# Refining a minibinder against RloB

The target is RloB, a protein from Streptomyces, and the sequence used here may represent a single domain of it. The binding site centres on an exposed helix, with a neighbouring strand and loops around it.

Target sequence: MLIVCGSKETERQYLQGLRDHLRNPAVSVVVRGKACSPTQLVAYARVQRDLNRDGYDEVWCVFDVDEYPDVAEAALAARRAGIEIAVSNPCFELWLLLHFADQRGHVDSYRKLLPLLLKHVPGYDKTKVDFAKYRDCVPEAGERARGLDPSGVEHERNPSTGVWRLTGRMVDS

Starting minibinder, 67 residues: QPNITKEQFDASIARLEALVAEYHRRKAAARGSGRLEREVRAKHREIVAAFERYFPEVSASEERRRQ

Co-folded model of the target and the binder:
């Protein structure tokens, strides 16, 4: 399994922490340098997979809705290429919040999510994610995330996150 | 510079696509030849290095410090 993240350390540190906890060496987590739009991330993941055609059974892209206008285009490109996506609306910190709380009300941005997350994770720093704080709550976060968007159109629903599909695959690998 | 332009990104992807396509042509042609197979493995390493050069993996802290 190849997981390609944007230029954010948050996703990488969480997903590497989960991989290490599951002791699953078949999961490779790659972070793109320089901020990539969702369509750019999918294009990168496609060419990386094509180079190593037999090296990966699954390829995933992880990205946020927040400031990018091309999320719907990226989702279509990923579908055409057979690449899975884990989209968070507005951002990945929604997935982190769902470990502790059932957020159903609209949340505009990271700035609006941060106070909610700090309530449960004092001293939260998006550059220094400690997976141990989330480890025991991953199944419950998955149930809450699935409840927010049963149809899987996260770019059209706020709040929502598809990360539970990715974490489910990491567990079953 | 925090980001490359869309045109620069697309050009880098097109170049990598061409390199990957040539790699697979050479790999198919190299079957049964140890010399050609070694050249194909060297080409694979070259393409991996090109990925790192065009699209370096950087930490969020390093990226913010450069921006």
């Amino acid at each position: 399994m190849l997981i390609v993240c944007g230029s954010k350390e948050t996703e990488r540190q969480y997903l590497q922490g989960l991989r290490d906890h599951l002791r699953n060496p078949a999961v490779s987590v790659v972070v793109r340098g320089k901020a990539c739009s969702p369509t750019q991330l999918v294009a990168y993941a496609r060419v990386q997979r094509d180079l190593n055609r037999d090296g990966y059974d699954e390829v995933w892209c992880v990205f946020d809705v927040d400031e990018y206008p091309d999320v719907a285009e990226a989702a279509l490109a990923a579908r055409r290429a057979g690449i899975e996506i884990a989209v968070s609306n507005p951002c990945f910190e929604l997935w982190l919040l769902l470990h502790f709380a059932d957020q159903r009300g609209h949340v505009d941005s990271y700035r609006k999510l941060l106070p909610l997350l700090l309530k449960h994770v004092p001293g939260y720093d998006k550059t220094k994610v400690d997976f141990a704080k989330y480890r025991d709550c991953v199944p419950e976060a998955g149930e809450r995330a699935r409840g927010l968007d049963p149809s899987g159109v996260e770019h059209e629903r706020n709040p929502s996150t598809g990360v539970w599909r990715l974490t489910g695959r990491m567990v079953d690998s | 510079q925090p980001n490359i332009t869309k045109e620069q990104f697309d050009a880098s992807i097109a170049r990598l696509e061409a390199l990957v396509a040539e790699y697979h042509r050479r790999k198919a042609a190299a079957r049964g030849s140890g010399r050609l197979e070694r050249e194909v493995r060297a080409k694979h390493r070259e393409i991996v290095a090109a990925f790192e050069r065009y699209f370096p993996e950087v930490s969020a802290s390093e990226e913010r410090r450069r921006q």

All the structures and binding outcomes described here are computed, not measured.

The binder starts with two helices laid against the target helix that carries Q40, A43, Y44, R46, V47, Q48, D50 and L51. Binder helix 1 contributes residues from F9 to H24, and helix 2 contributes residues from H44 to V58. Each mutant is made from the best design so far, called the current lead, and is compared with it.

## Helix 2 around target L51

The mutant combining N3W and I47K ranks far lower than the starting design. Binder N3 lies in a loop with no lasting target contact, while I47 in helix 2 rests against target L51. The model cannot place the mutant reliably, so its contacts are unknown. A charged lysine plausibly makes a poor neighbour for that leucine, but the tryptophan could also contribute.

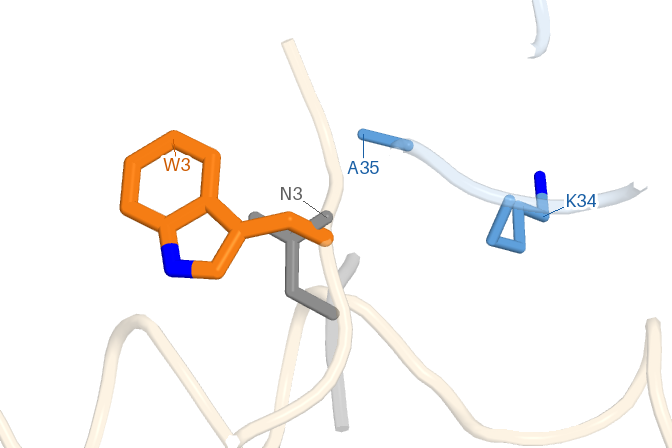
The N3W change is shown near target K34 and A35, with the old side chain in gray, the new one in orange and target residues in blue. These views use one predicted model apiece and draw its polar contacts as dashes; the text goes by what most predictions agree on, which may be fewer bonds.

Together, K43F and V48Q give a better predicted binder, which becomes the current lead. Both lie in helix 2. Position 43 makes no consistent target contact as either lysine or phenylalanine. Binder V48 only grazes target L51, whereas the longer glutamine lies against it and hydrogen-bonds to target Q48. The added reach and polar tip offer a likely explanation, although neither change is tested alone.

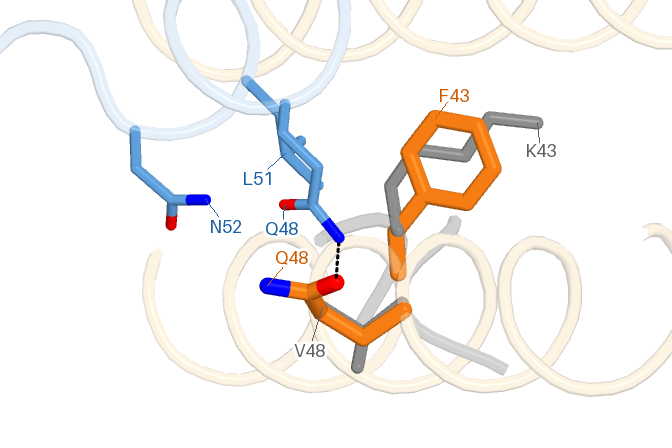
The V48Q and K43F changes are shown with target Q48, L51 and N52.

## Around target R46, V47 and L51

E17I ranks lower than the current lead. In helix 1, binder E17 forms a salt bridge with target R46 and leans on target V47. Isoleucine keeps only the contact with V47. The cost could come from losing the charge pair, or from putting a branched, nonpolar side chain beside a charged part of the target.

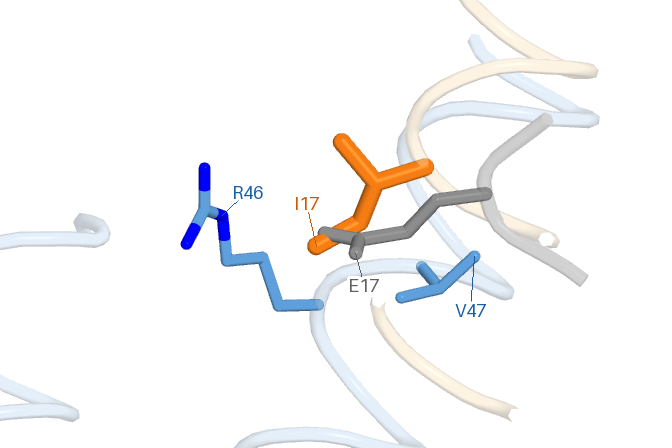
The E17I change is shown with target R46 and V47.

With I4F and I47E, the design is far less likely to bind, by the model. Binder loop residue I4 normally brushes target K34, and I47 covers target L51, but no dependable arrangement emerges for the mutant. Charges of both signs at position 47 now accompany a large drop, which suggests that this position should stay nonpolar. Each comes with an aromatic change in the loop, however, so the cause remains uncertain.

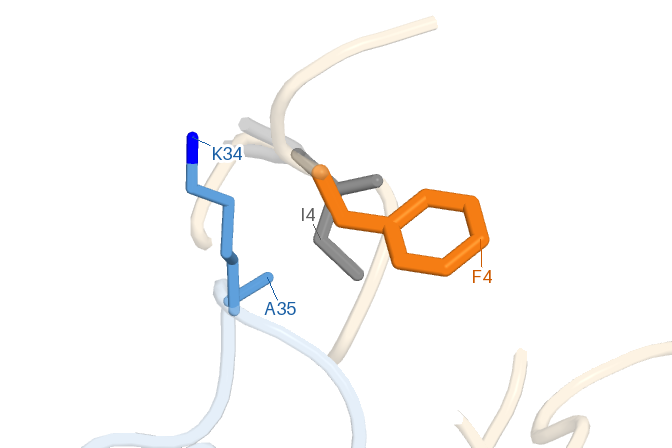
The I4F change is shown with target K34 and A35.

L16K makes a poorer predicted binder. Leucine and lysine at this helix 1 position both make only glancing contact with target V47, but the binder shifts on the target, and its I13 leaves target A43. The leucine may help hold the helices in place, a job less suited to a charged side chain.

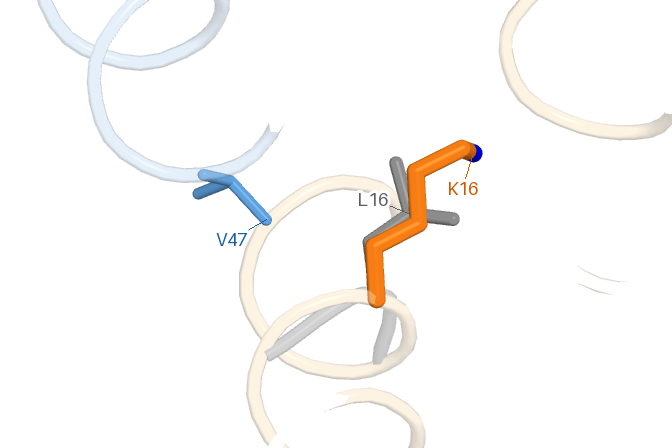
The L16K change is shown beside target V47.

E17R ranks about level with the current lead. Arginine gives up the salt bridge to target R46 and only skims target V47. Elsewhere, binder V58 meets target G33 and binder Q67 hydrogen-bonds to target K126, while binder I13 loses target A43. The salt bridge therefore looks dispensable, and isoleucine's earlier penalty may owe more to its shape or lack of polarity.

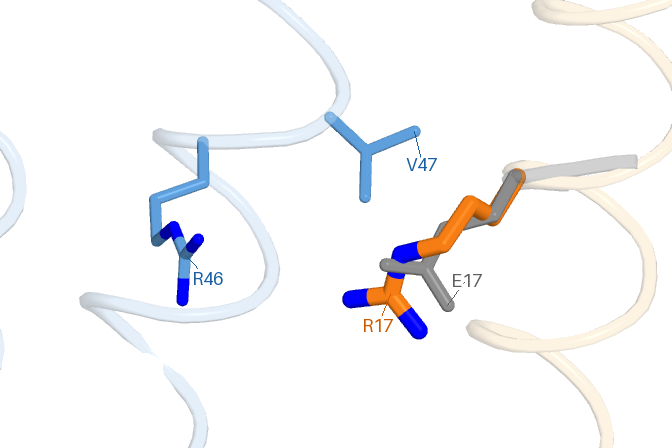
The E17R change is shown with target R46 and V47.

## Helix 2 at target Y44 and the neighbouring strand

The F55G mutant ranks lower. Binder F55 lies against target R32 and Y44, and its backbone hydrogen-bonds to R32. Glycine retains only faint contact with target R32 and G33. Removing the ring probably leaves the target tyrosine less covered, and glycine's flexibility may also loosen helix 2.

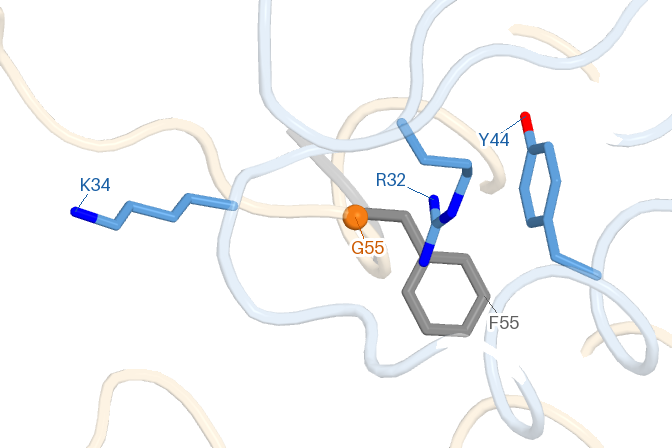
The F55G change is shown with target R32, K34 and Y44.

F55R is less likely to bind than the current lead, by the model. Arginine still reaches target R32 but loses target Y44. The binder shifts, separating its I13 from target A43 and breaking the hydrogen bond between binder Q48 and target Q48. A long, charged side chain apparently cannot stand in for a broad nonpolar one here.

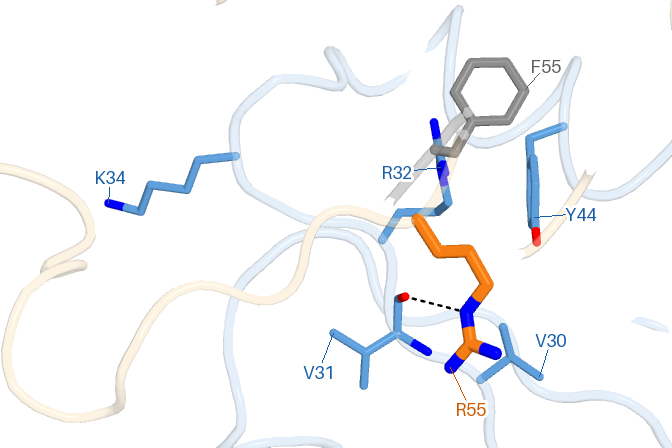
The F55R change is shown with target V30, V31, R32, K34 and Y44.

F51L ranks higher and joins K43F and V48Q in the current lead. Binder F51 spans target Y44, V47, Q48 and L51, and the smaller leucine keeps all of these except L51. Around it, binder F9 reaches target A43, binder Q48 hydrogen-bonds to target N52, and binder E52 forms a salt bridge with target R32. Meanwhile, binder E17 no longer rests on target V47, nor binder F55 on target R32. A more compact hydrophobic residue at the centre may let its neighbours settle more favorably.

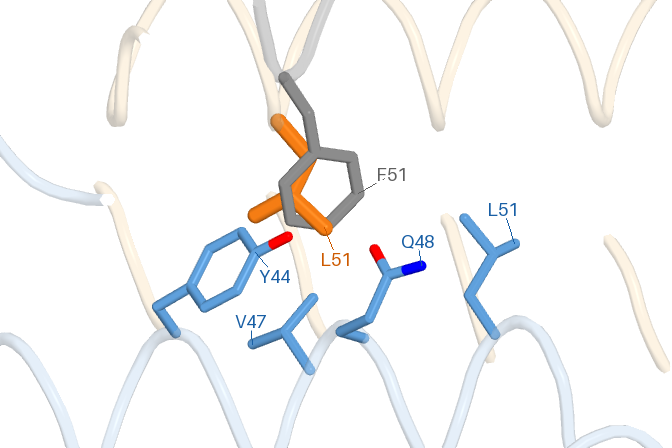
The F51L change is shown with target Y44, V47, Q48 and L51.

P56D yields a better predicted binder and is also carried forward. Binder P56 shares a backbone hydrogen bond with target G33, whereas the aspartate has no persistent target partner. The binder repositions, and its E52 now forms a salt bridge with target K34 while both touching and hydrogen-bonding to target Y44. A salt bridge from binder E57 to target R32 disappears. Because proline lacks the backbone NH that a regular helix uses, the benefit may be indirect, arising from a change in the shape of helix 2.

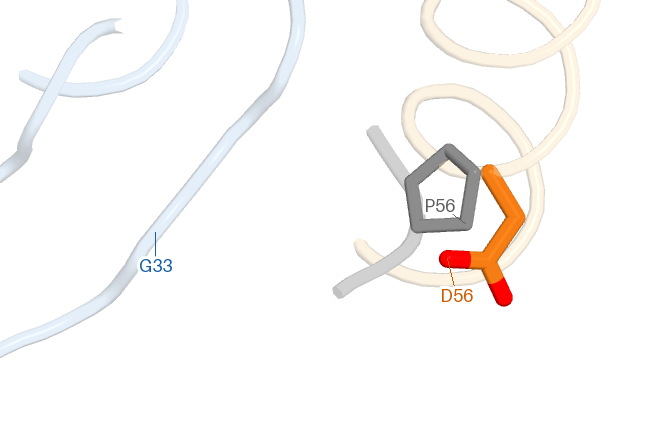
The P56D change is shown beside target G33.

## Helix 1 along target R46 to R53

H24Q leaves the ranking essentially unchanged. Binder H24 hydrogen-bonds to the backbone of target D50 and to target R53, and also lies against that arginine. Glutamine preserves everything but the hydrogen bond to R53, and binder K27 gains a salt bridge with target D54. The lost bond seems either minor or compensated, and the current lead keeps its histidine.

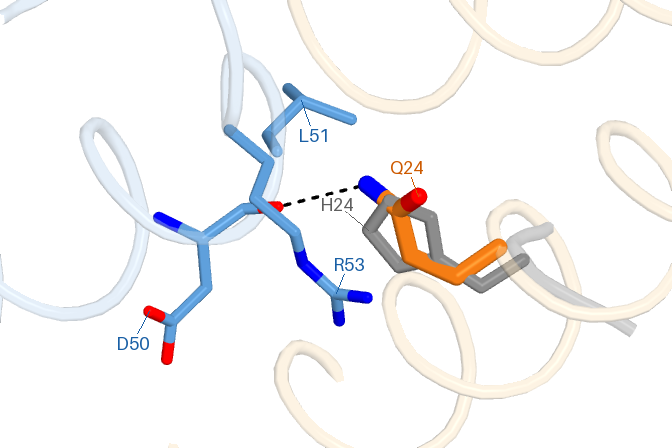
The H24Q change is shown with target D50, L51 and R53.

Y23K is about as likely to bind as the current lead, by the model. The tyrosine rests on target L51, while lysine hydrogen-bonds to that residue's backbone instead. Binder H44 and Q48 lose their hydrogen bonds to target N52, binder E62 leaves target C36, and binder E17 comes near the similarly charged target D50. These contacts do not explain why the ranking holds.

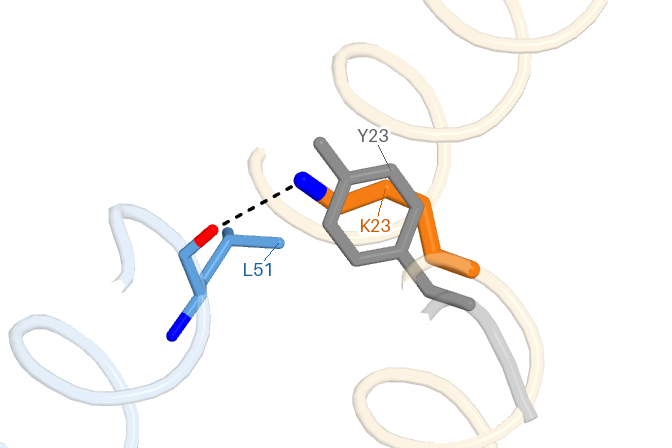
The Y23K change is shown beside target L51.

H24F ranks much the same as the current lead. Phenylalanine stays against target R53 but cannot make histidine's side-chain hydrogen bonds. Binder Y23 loses target L51, and binder R66 settles against target Y68. With glutamine and phenylalanine both tolerated, simple contact with the arginine may be enough at position 24.

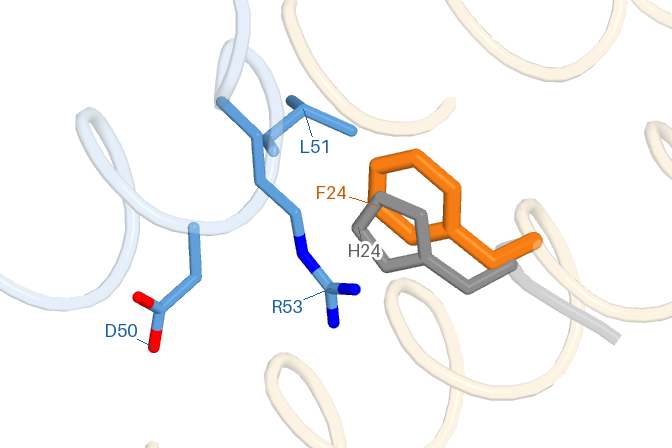
The H24F change is shown with target D50, L51 and R53.

E17K produces a comparable predicted binder. The salt bridge with target R46 gives way to neighbouring positive charges, and binder E62 loses its contact with target C36. Glutamate, arginine and lysine all serve at position 17, perhaps because their long, flexible side chains can turn a charged tip toward water. Isoleucine offers no such tip.

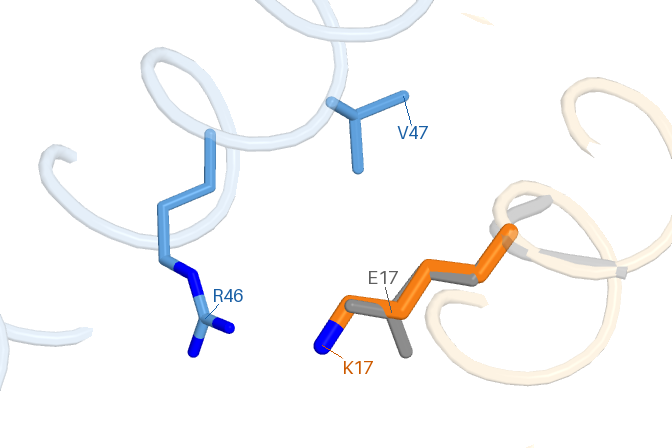
The E17K change is shown with target R46 and V47.

## The two ends of the target helix

The mutant carrying F9W and E62K ranks lower. In helix 1, tryptophan touches target Q40 and A43 just as F9 does. In helix 2, E62 contacts target C36 and Q40 and hydrogen-bonds to Q40, whereas lysine leaves Q40 and lies along target A35, C36 and Y68. Binder F55 replaces I13 against target A43, and binder D56 gains a salt bridge with target K34. Either the larger ring or the reversed charge could be responsible.

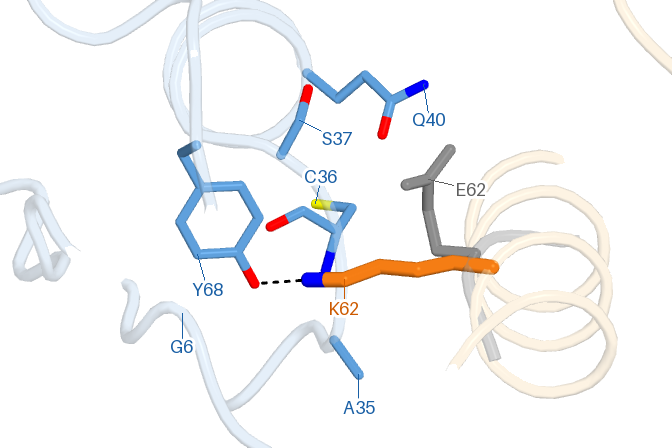
The E62K change is shown with target G6, A35, C36, S37, Q40 and Y68.

F55L gives a poorer predicted binder. In the current lead, F55 spans target Q40 and Y44, but leucine reaches only Y44. Binder E62 also loses its packing and hydrogen bond with target Q40, while gaining contact with target A35. The same swap that helps at position 51 seems to leave too short a side chain here.

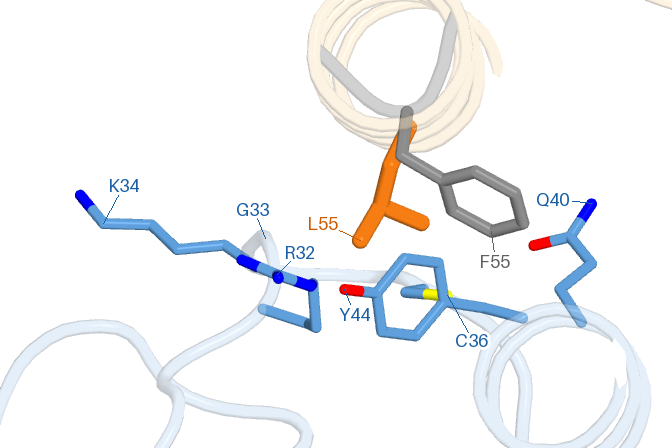
The F55L change is shown with target R32, G33, K34, C36, Q40 and Y44.

Pairing F55Y with E62I makes little difference to the ranking. Tyrosine touches target C36, Q40 and Y44 and adds hydrogen bonding to the backbone of the target helix. Isoleucine at 62 keeps target C36 but gives up Q40. Binder V58 also leaves target Q40, and binder Q48 loses its bond to target N52. Gains at 55 may offset these losses, though the pair cannot establish that.

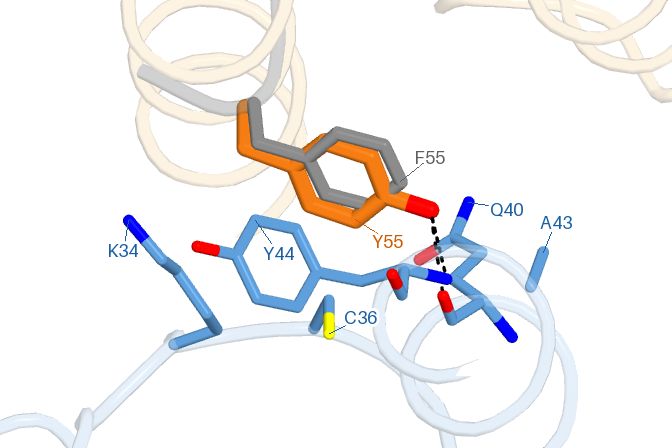
The F55Y change is shown with target K34, C36, Q40, A43 and Y44.

By the model, Y23F is neither clearly more nor less likely to bind. Either ring lies against target L51, and binder R66 picks up packing with target Y68. The tyrosine hydroxyl appears unnecessary, in keeping with this position's tolerance of lysine.

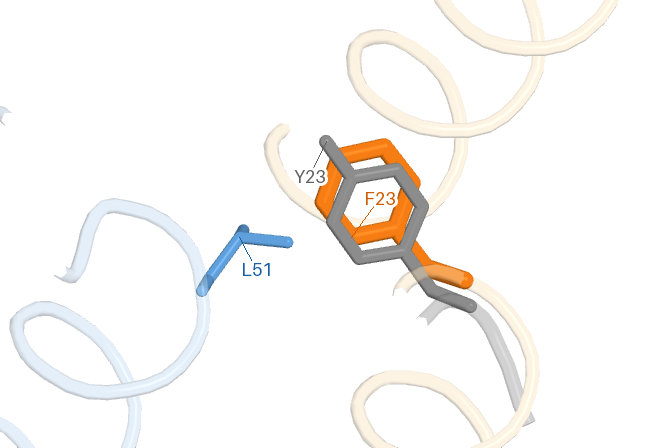
The Y23F change is shown beside target L51.

H24N with F55M ranks on a par with the current lead, which stays in place. Asparagine keeps the hydrogen bond to the backbone of target D50 and touches target R53 without bonding to it. Methionine holds target Y44 and trades Q40 for C36. Binder K6 gains a salt bridge with target E73, and binder H44 hydrogen-bonds to the backbone of target L51. Methionine may supply nonpolar reach that leucine lacks, although its effect is not isolated.

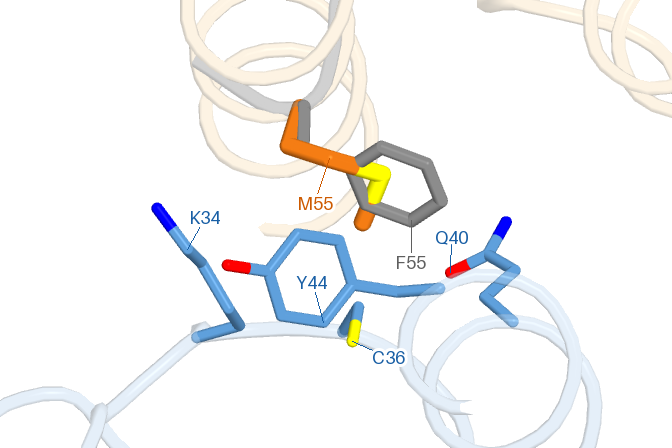
The F55M change is shown with target K34, C36, Q40 and Y44.

## The whole interface

The best design overall carries K43F, V48Q, F51L and P56D. It is a far better predicted binder than the starting design, and its interface is modelled with confidence.

Final sequence: QPNITKEQFDASIARLEALVAEYHRRKAAARGSGRLEREVRAFHREIQAALERYFDEVSASEERRRQ

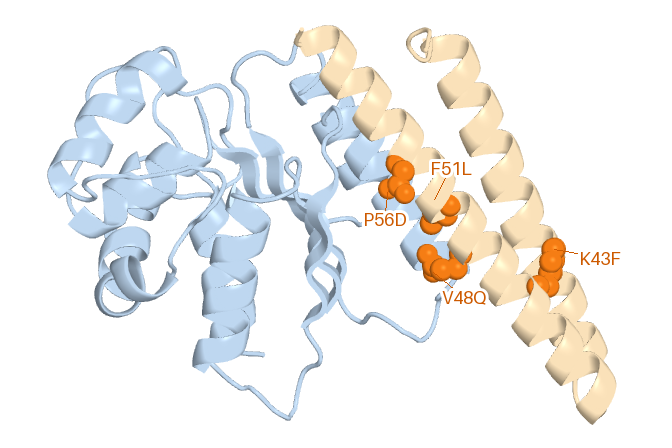
The final complex is shown with the target in pale blue, the binder in pale orange and the side chains that differ from the start as orange spheres.

The predictions favor nonpolar cover along the RloB helix, sized to each position. At binder position 51, leucine suits target Y44, V47 and Q48 better than phenylalanine does. Position 55 favors a large, uncharged side chain that reaches target Y44 and onward to Q40 or C36: phenylalanine serves, as do tyrosine and methionine in paired changes. Binder F9 and I13 cover target A43, while binder V20 and I47 meet target L51.

Around this core, the favored design uses polar side chains. Glutamine at 48, introduced together with phenylalanine at 43, bonds to target Q48 and N52. Aspartate is preferred to proline at 56, with binder E52 then engaging target K34 and Y44. Farther along helix 2, S59, E62, E63 and R66 meet target A35, Q40, K8 and Y68, respectively. Binder positions 23 and 24 tolerate varied side chains, and position 17 accepts a long one of either charge.

The predictions disfavor lysine at binder position 16, isoleucine at 17, and glycine, arginine or leucine at 55, as well as F9W combined with E62K. The largest drops come with a charge at 47 alongside an aromatic change in the N-terminal loop, so the cautious choice is to leave that loop alone and keep position 47 hydrophobic.